# Mutating a minibinder against a YbaB/EbfC family protein

The target is a YbaB/EbfC DNA-binding family protein from Nocardioides.

Target sequence: MSYTPPTQVTADNLDQVAEDYRRRAENADLAADRVLAIRAVGRSAQGLVEVTVDGSAVVVDIEFSAGAPSSHAALGFALKQAHDRAVAEWNRQVKAIAEETLPDDPQLRDHMASQSDADLLAHIDPANLDDDDESRP

Starting binder: MSREERLEIILIYFEAYVHFRLFQYLIPRNGMSPEERKKIKEKMDRNFENAIELGRELFKEEEQ

Predicted structure:
């Protein structure tokens, strides 16, 4: 059975409702703290570029490997691909955290997952996620 | 506004508070400084407590 907010606050239930919302808020803080600790990594298909995003899905590191020369266009594509894969890994980790920290609060858990999916879709090209086996956690 | 509508607003406020506590991890994207984020959190904490007190005041009117 999932948590469902009460339909009405009464004199008899006000303090209990407030305490329930404090507990939900404490669990929400734990979830947010776990998300803020994320460092999610994506790599381009050939491993030439590695992007790391933080818990807000903001790029915090970009690494280039030594390798065969590539054009500016190929490098730009690889960078975008690595970024998009990093954000996808971030999305996966956000959803895992939601399941682990909010097991008894399906409304918050589902909202967290759907917001993360919306963030992913707003910022990435889904075609960049199609390569098999090249991404790393 | 009726008493029932005022009490419904308190629940809306409680929901907004919980969602703020969850989605605080998105705040750094907005370019806010750590100091600004702290001030917003403090304001939301105070607003939550104020909503509880509003509920207590509304029920005080029923004592007679």
């Amino acid at each position: 059975m999932s948590y469902t907010p009460p339909t009405q606050v009464t004199a008899d239930n006000l303090d209990q409702v407030a305490e329930d919302y404090r507990r939900r808020a404490e669990n929400a803080d734990l979830a947010a703290d776990r998300v803020l600790a994320i460092r999610a990594v994506g790599r381009s298909a050939q491993g030439l570029v590695e992007v790391t995003v933080d818990g807000s899905a903001v790029v915090v590191d970009i690494e280039f490997s030594a390798g065969a020369p590539s054009s500016h266009a190929a490098l730009g594509f690889a960078l975008k691909q690595a970024h998009d894969r990093a954000v996808a890994e971030w999305n996966r980790q956000v959803k895992a955290i939601a399941e682990e920290t909010l097991p008894d609060d399906p409304q918050l858990r589902d909202h967290m997952a759907s917001q993360s999916d919306a963030d992913l879709l707003a910022h990435i090209d889904p075609a960049n996620l199609d390569d098999d086996d090249e991404s790393r956690p | 506004m009726s008493r029932e509508e005022r009490l419904e607003i308190i629940l809306i406020y409680f929901e907004a508070y919980v969602h703020f506590r969850l989605f605080q991890y998105l705040i750094p994207r907005n370019g806010m400084s750590p100091e600004e984020r702290k001030k917003i959190k403090e304001k939301m904490d105070r607003n939550f407590e104020n909503a509880i007190e509003l509920g207590r005041e509304l029920f005080k009117e029923e004592e007679q």

All structures and binding effects here come from computational prediction, not laboratory measurement.

## H19L and R21L

Q: Do H19L and R21L reduce the binder's affinity for the target?

A: No, predicted affinity increases. Both sit in the binder's first helix. L19 still touches target H111 but gives up histidine's hydrogen bond to it and the contact with L108. L21 lies against target A25 and D29 without arginine's salt bridge to D29. Those polar bonds appear dispensable, though neither mutation can take sole credit. This design becomes the parent.

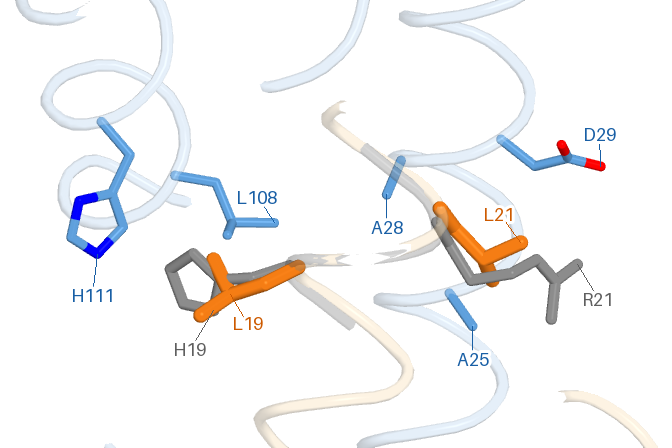
R21L and H19L near target A25, D29, L108 and H111, with old side chains gray, new ones orange and target residues blue. Dashes in these pictures mark polar contacts in a single prediction; the description keeps to bonds found in a majority of the models.

## L7Q, Y17L and E49N

Q: What do L7Q, Y17L and E49N do to binding?

A: Predicted binding falls sharply. In the parent, L7 touches target V9, Y17 rests on A25, and E49 forms a salt bridge with R22. The mutant has no reliable modelled placement, so the damage cannot be traced. The parent stays.

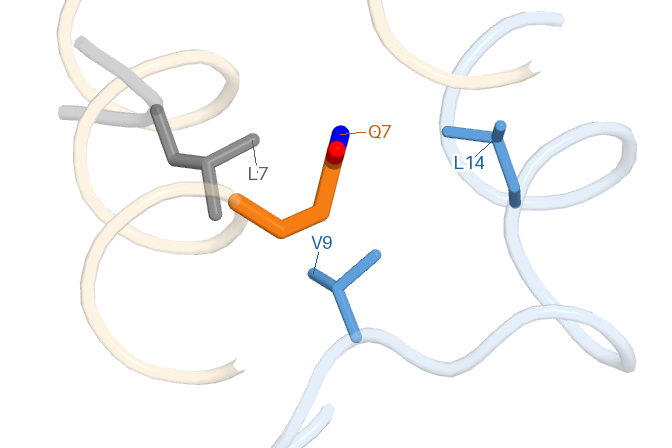
L7Q with target V9 and L14.

## Y17F and L21V

Q: Do Y17F and L21V disrupt association with the target?

A: Yes, association is predicted to weaken. F17 loses its hydroxyl but still meets target A25, while V21 keeps leucine's partners and adds A28. The contacts don't explain the decline, and neither mutation is kept.

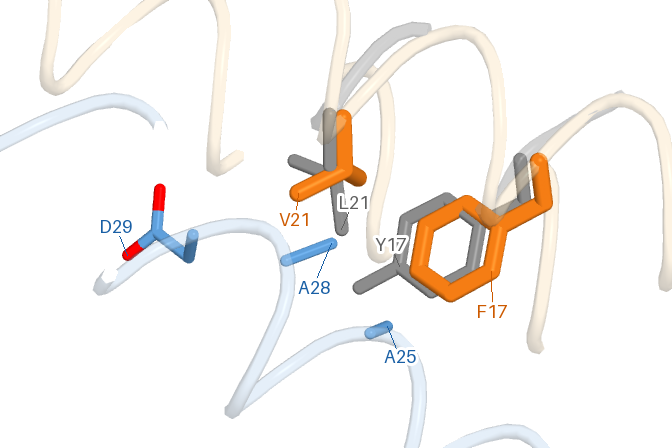
L21V and Y17F beside target A25, A28 and D29.

## F14A, F23L and F59W

Q: Do F14A, F23L and F59W lower affinity?

A: Yes, predicted affinity drops steeply. The parent's F14 covers target V17, A18 and Y21; F23 meets H111, M112 and Q115; and F59 lies across V9, T10, A11 and L14. No dependable complex emerges for the mutant. Resizing these rings may spoil their fit, and the design is dropped.

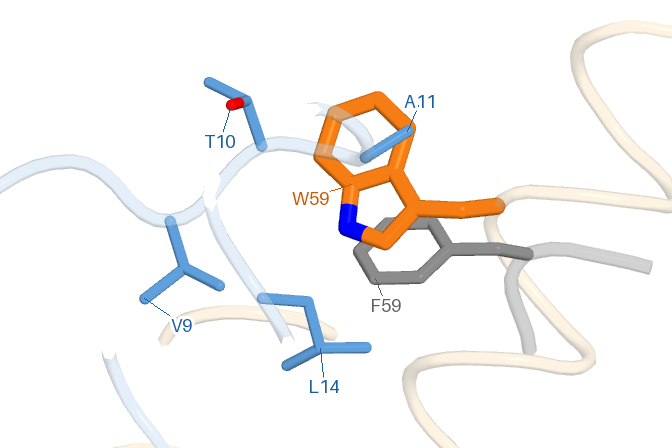
F59W with target V9, T10, A11 and L14.

## L11K and L21N

Q: How do L11K and L21N affect binding?

A: Predicted binding is essentially unaltered. K11 retains the contact with target V9 and hydrogen-bonds to the T7 backbone, while N21 touches A25, A28 and D29. Binder E15 loses its bonds to target Y21 and R24, so gains and losses may cancel. The parent stays.

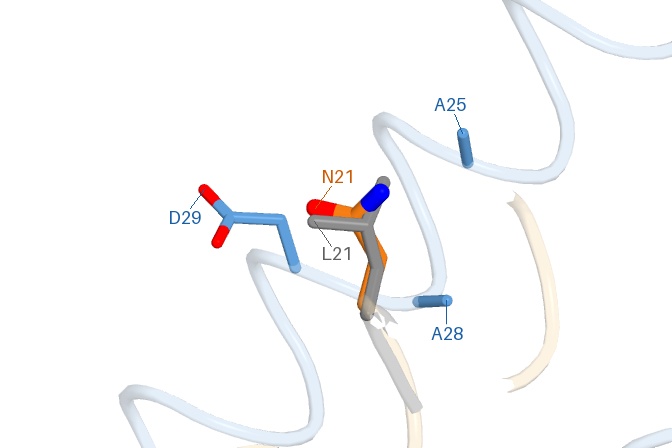
L21N beside target A25, A28 and D29.

## I12Y, K38E and K60A

Q: Do I12Y, K38E and K60A disrupt association?

A: No, predicted association improves. None of these positions holds a steady target contact before or after, but the binder settles differently. Its F23 trades target M112 and Q115 for L120, its Y25 gains M112, and its F48 gains A18. The benefit seems indirect, and this becomes the parent.

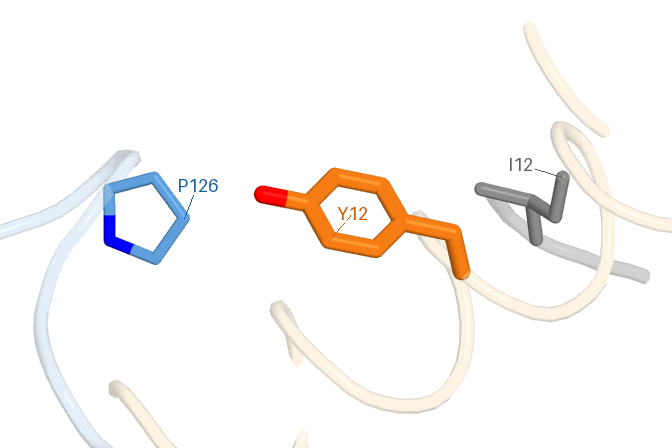
I12Y with target P126.

## L21R and N50D

Q: Do L21R and N50D reduce affinity?

A: No, predicted affinity is about steady. Restoring R21 recovers its salt bridge to target D29, but binder K41 loses its own, so one positive partner may simply replace another. Position 50 has no lasting target contact either way. The parent stays.

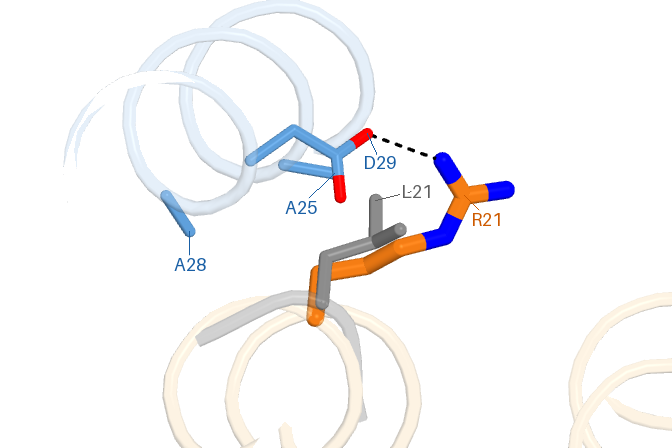
L21R beside target A25, A28 and D29.

## Y25E and L54M

Q: What is the binding consequence of Y25E and L54M?

A: Predicted binding is reduced. Binder Y25 nestles among target A32, V35, L36, W90 and M112 and makes a backbone hydrogen bond with S56. Glutamate keeps only L36 and brings negative charge near D33, probably a poor match for this greasy patch. M54 merely grazes target S135 and R136. Both are discarded.

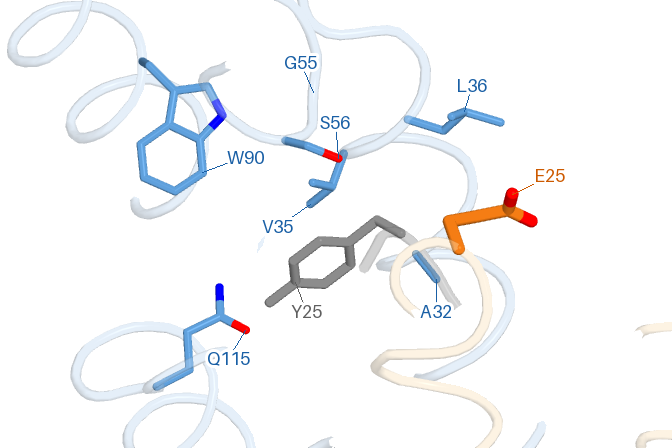
Y25E with target A32, V35, L36, S56 and W90.

## M1I, F20L and M44Q

Q: Do M1I, F20L and M44Q disturb association?

A: Yes, predicted association suffers badly. These positions make no consistent target contact in either design, yet the binder shifts: its F23 leaves target L120 and its Y25 leaves W90. Altered packing within the binder is a possible cause. The parent stays.

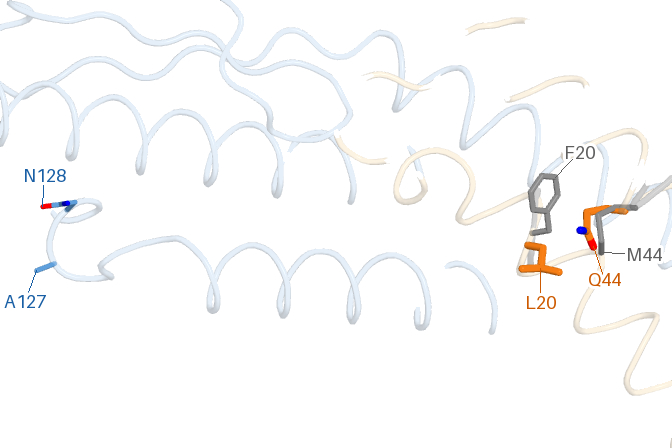
M44Q and F20L with target A127 and N128.

## I40K and M44Y

Q: Do I40K and M44Y lower affinity?

A: No, predicted affinity rises. Two second-helix positions that lacked steady contacts now engage the target's C-terminal stretch. K40 rests against P126, while Y44 touches L129 and hydrogen-bonds to the I124 backbone. In the binder's loop, I27 replaces R29 in bonding to target S56, and P28 gains V58. The broader interface plausibly helps, and this becomes the parent.

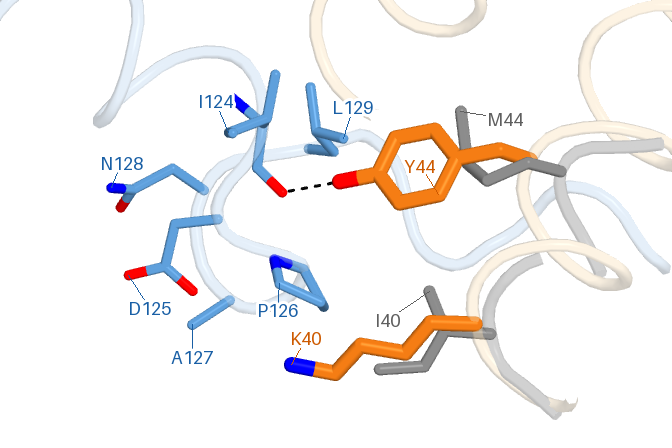
M44Y and I40K along target I124, P126 and L129.

## Y13N and E61K

Q: What do Y13N and E61K do to binding?

A: Predicted binding hardly changes. Y13 only brushes target R136, whereas N13 hydrogen-bonds to the A127 backbone. Position 61 remains unengaged. Losses elsewhere, including binder F23 against target L120, may offset the new bond. The parent stays.

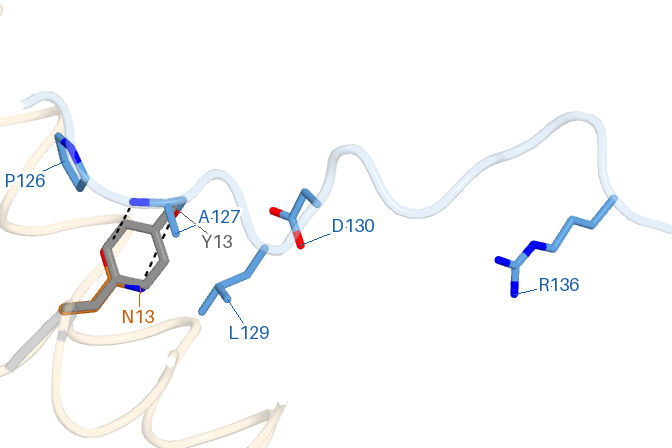
Y13N with target A127 and R136.

## Y17E, Y25I and N47H

Q: Do Y17E, Y25I and N47H disrupt association?

A: Yes, predicted association is much weaker. E17 scarcely reaches target A25, where tyrosine rested, and H47 loses a faint contact with D133. I25 keeps target A32 and V35 and adds Q115, but loses L36, W90, M112 and the S56 bond. Hydrophobicity alone may be insufficient here, although the accompanying mutations cloud that reading. None is kept.

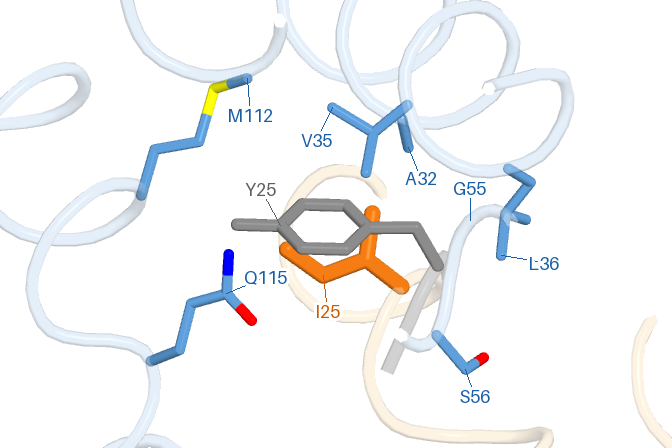
Y25I with target A32, V35, L36, M112 and Q115.

## Y12N and Y44F

Q: Do Y12N and Y44F reduce affinity?

A: Yes, predicted affinity decreases. Both tyrosines touch target L129 in the parent, and neither replacement does. Without a hydroxyl, F44 also loses the hydrogen bond to target I124, and the binder shifts. A looser hold on this stretch is a likely cause. The parent stays.

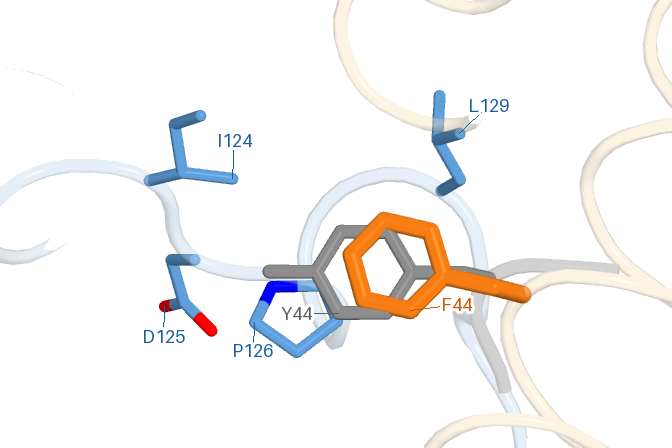
Y44F beside target I124 and L129.

## V18N and K41R

Q: How does binding respond to V18N and K41R?

A: Predicted binding is reduced. V18 sits among target Y21, R24, A25 and L108. Asparagine hydrogen-bonds to the Y21 backbone but loses L108, while R41 preserves the salt bridge to target D29. The site probably prefers a nonpolar side chain at 18. Neither mutation is kept.

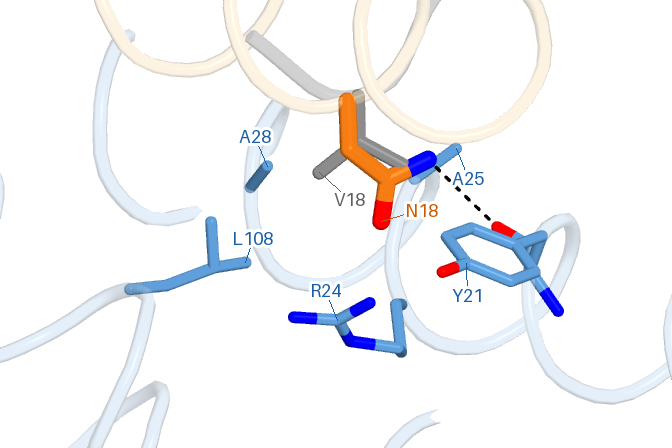
V18N among target Y21, R24, A25 and L108.

## P28L and R56T

Q: Do P28L and R56T disrupt association?

A: Yes, predicted association weakens greatly. Replacing the loop's rigid proline swaps contact with target V58 for L36, and threonine forfeits R56's salt bridge to target D15. The binder moves, and its Y25 loses target W90 and S56. Either mutation could be responsible, and the parent stays.

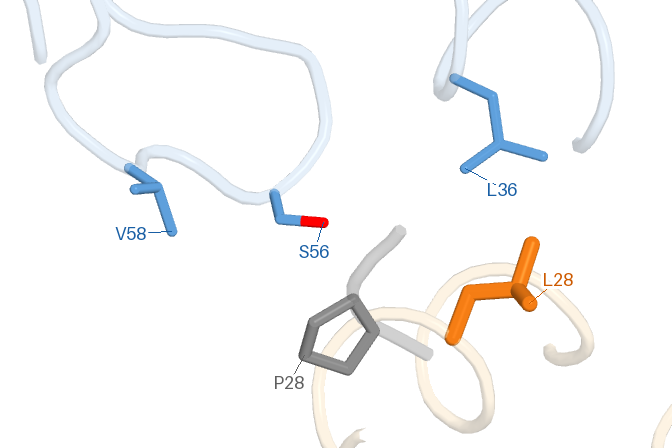
P28L with target L36, S56 and V58.

## Y13N and L26V

Q: Do Y13N and L26V lower affinity?

A: No, predicted affinity holds roughly level. N13 again bonds to the target's A127 backbone, and V26 meets A118 in place of leucine's glancing contacts. Binder Y25 loses target M112 and I27 loses S56, perhaps balancing those gains. The parent stays.

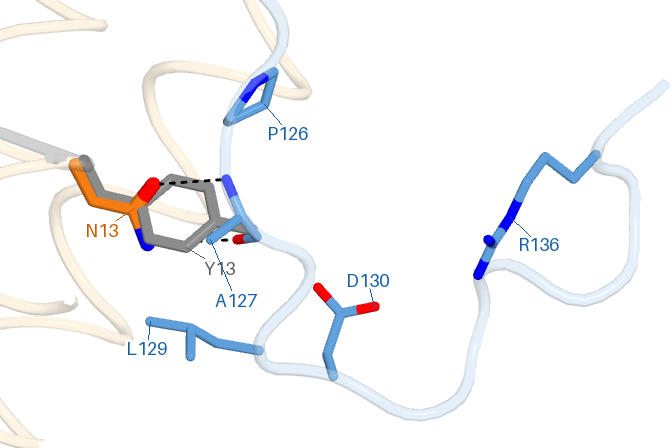
Y13N with target P126, A127 and L129.

## L7M, L19W and N50R

Q: What is the binding consequence of L7M, L19W and N50R?

A: Predicted binding is reduced. M7 meets target V9 more fully, and W19 presses on Q107, L108, H111 and H123, where leucine made only light contacts. Position 50 stays unengaged. However, binder I27 and P28 lose target S56 and V58, so added bulk may unsettle the fit elsewhere. The design is dropped.

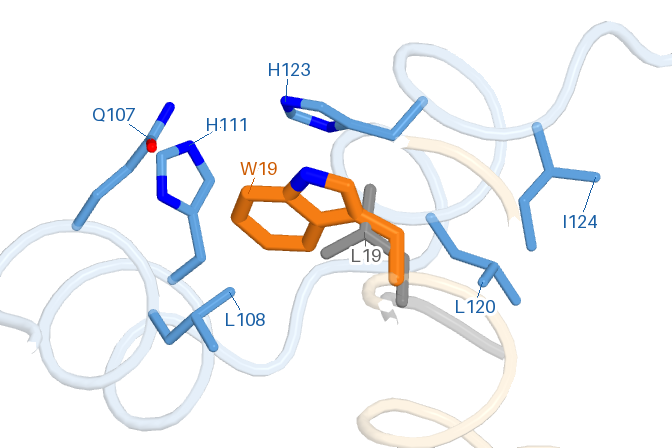
L19W among target Q107, L108, H111 and H123.

## What the predictions favor

The best design comes from the I40K and M44Y step and also carries I12Y, H19L, R21L, K38E and K60A. Its predicted binding is far better than the starting binder's, with a confidently modelled interface.

Final binder: MSREERLEIILYYFEAYVLFLLFQYLIPRNGMSPEEREKKKEKYDRNFENAIELGRELFAEEEQ

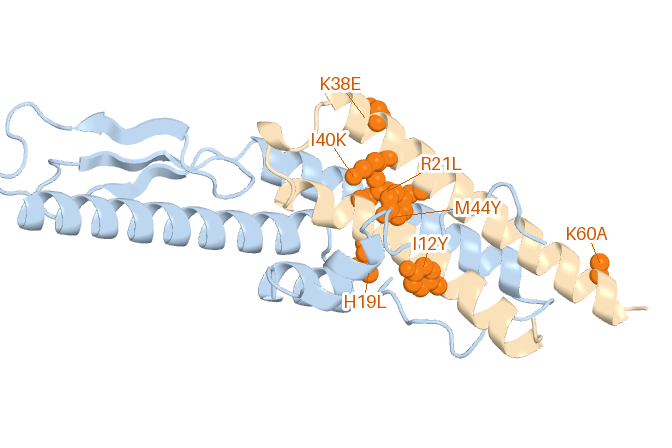
The final complex, with the target pale blue, the binder pale orange and mutated side chains as orange spheres.

The predictions favor a mostly nonpolar binding face. Binder F14, F48 and F59 cover the target between V9 and R22, while V18, L22 and F23 together reach L108, H111, M112 and L120. Y25 supplies a large ring for the patch around target V35, L36 and W90. Tyrosines at binder 12 and 44 extend the interface to target L129, with Y44 also bonding to the I124 backbone.

Charged partners complete the modelled interface: binder K41 with target D29, E49 with R22, R56 with D15, and R29 with D54. Binder positions 13 and 21 tolerate some variety.

Although the mutations come in groups, the predictions argue against shrinking the aromatic anchors, making binder 18 polar, charging 25, putting tryptophan at 19, or replacing Y17 or P28. An extra contact is no assurance of better predicted binding when established ones are lost alongside it.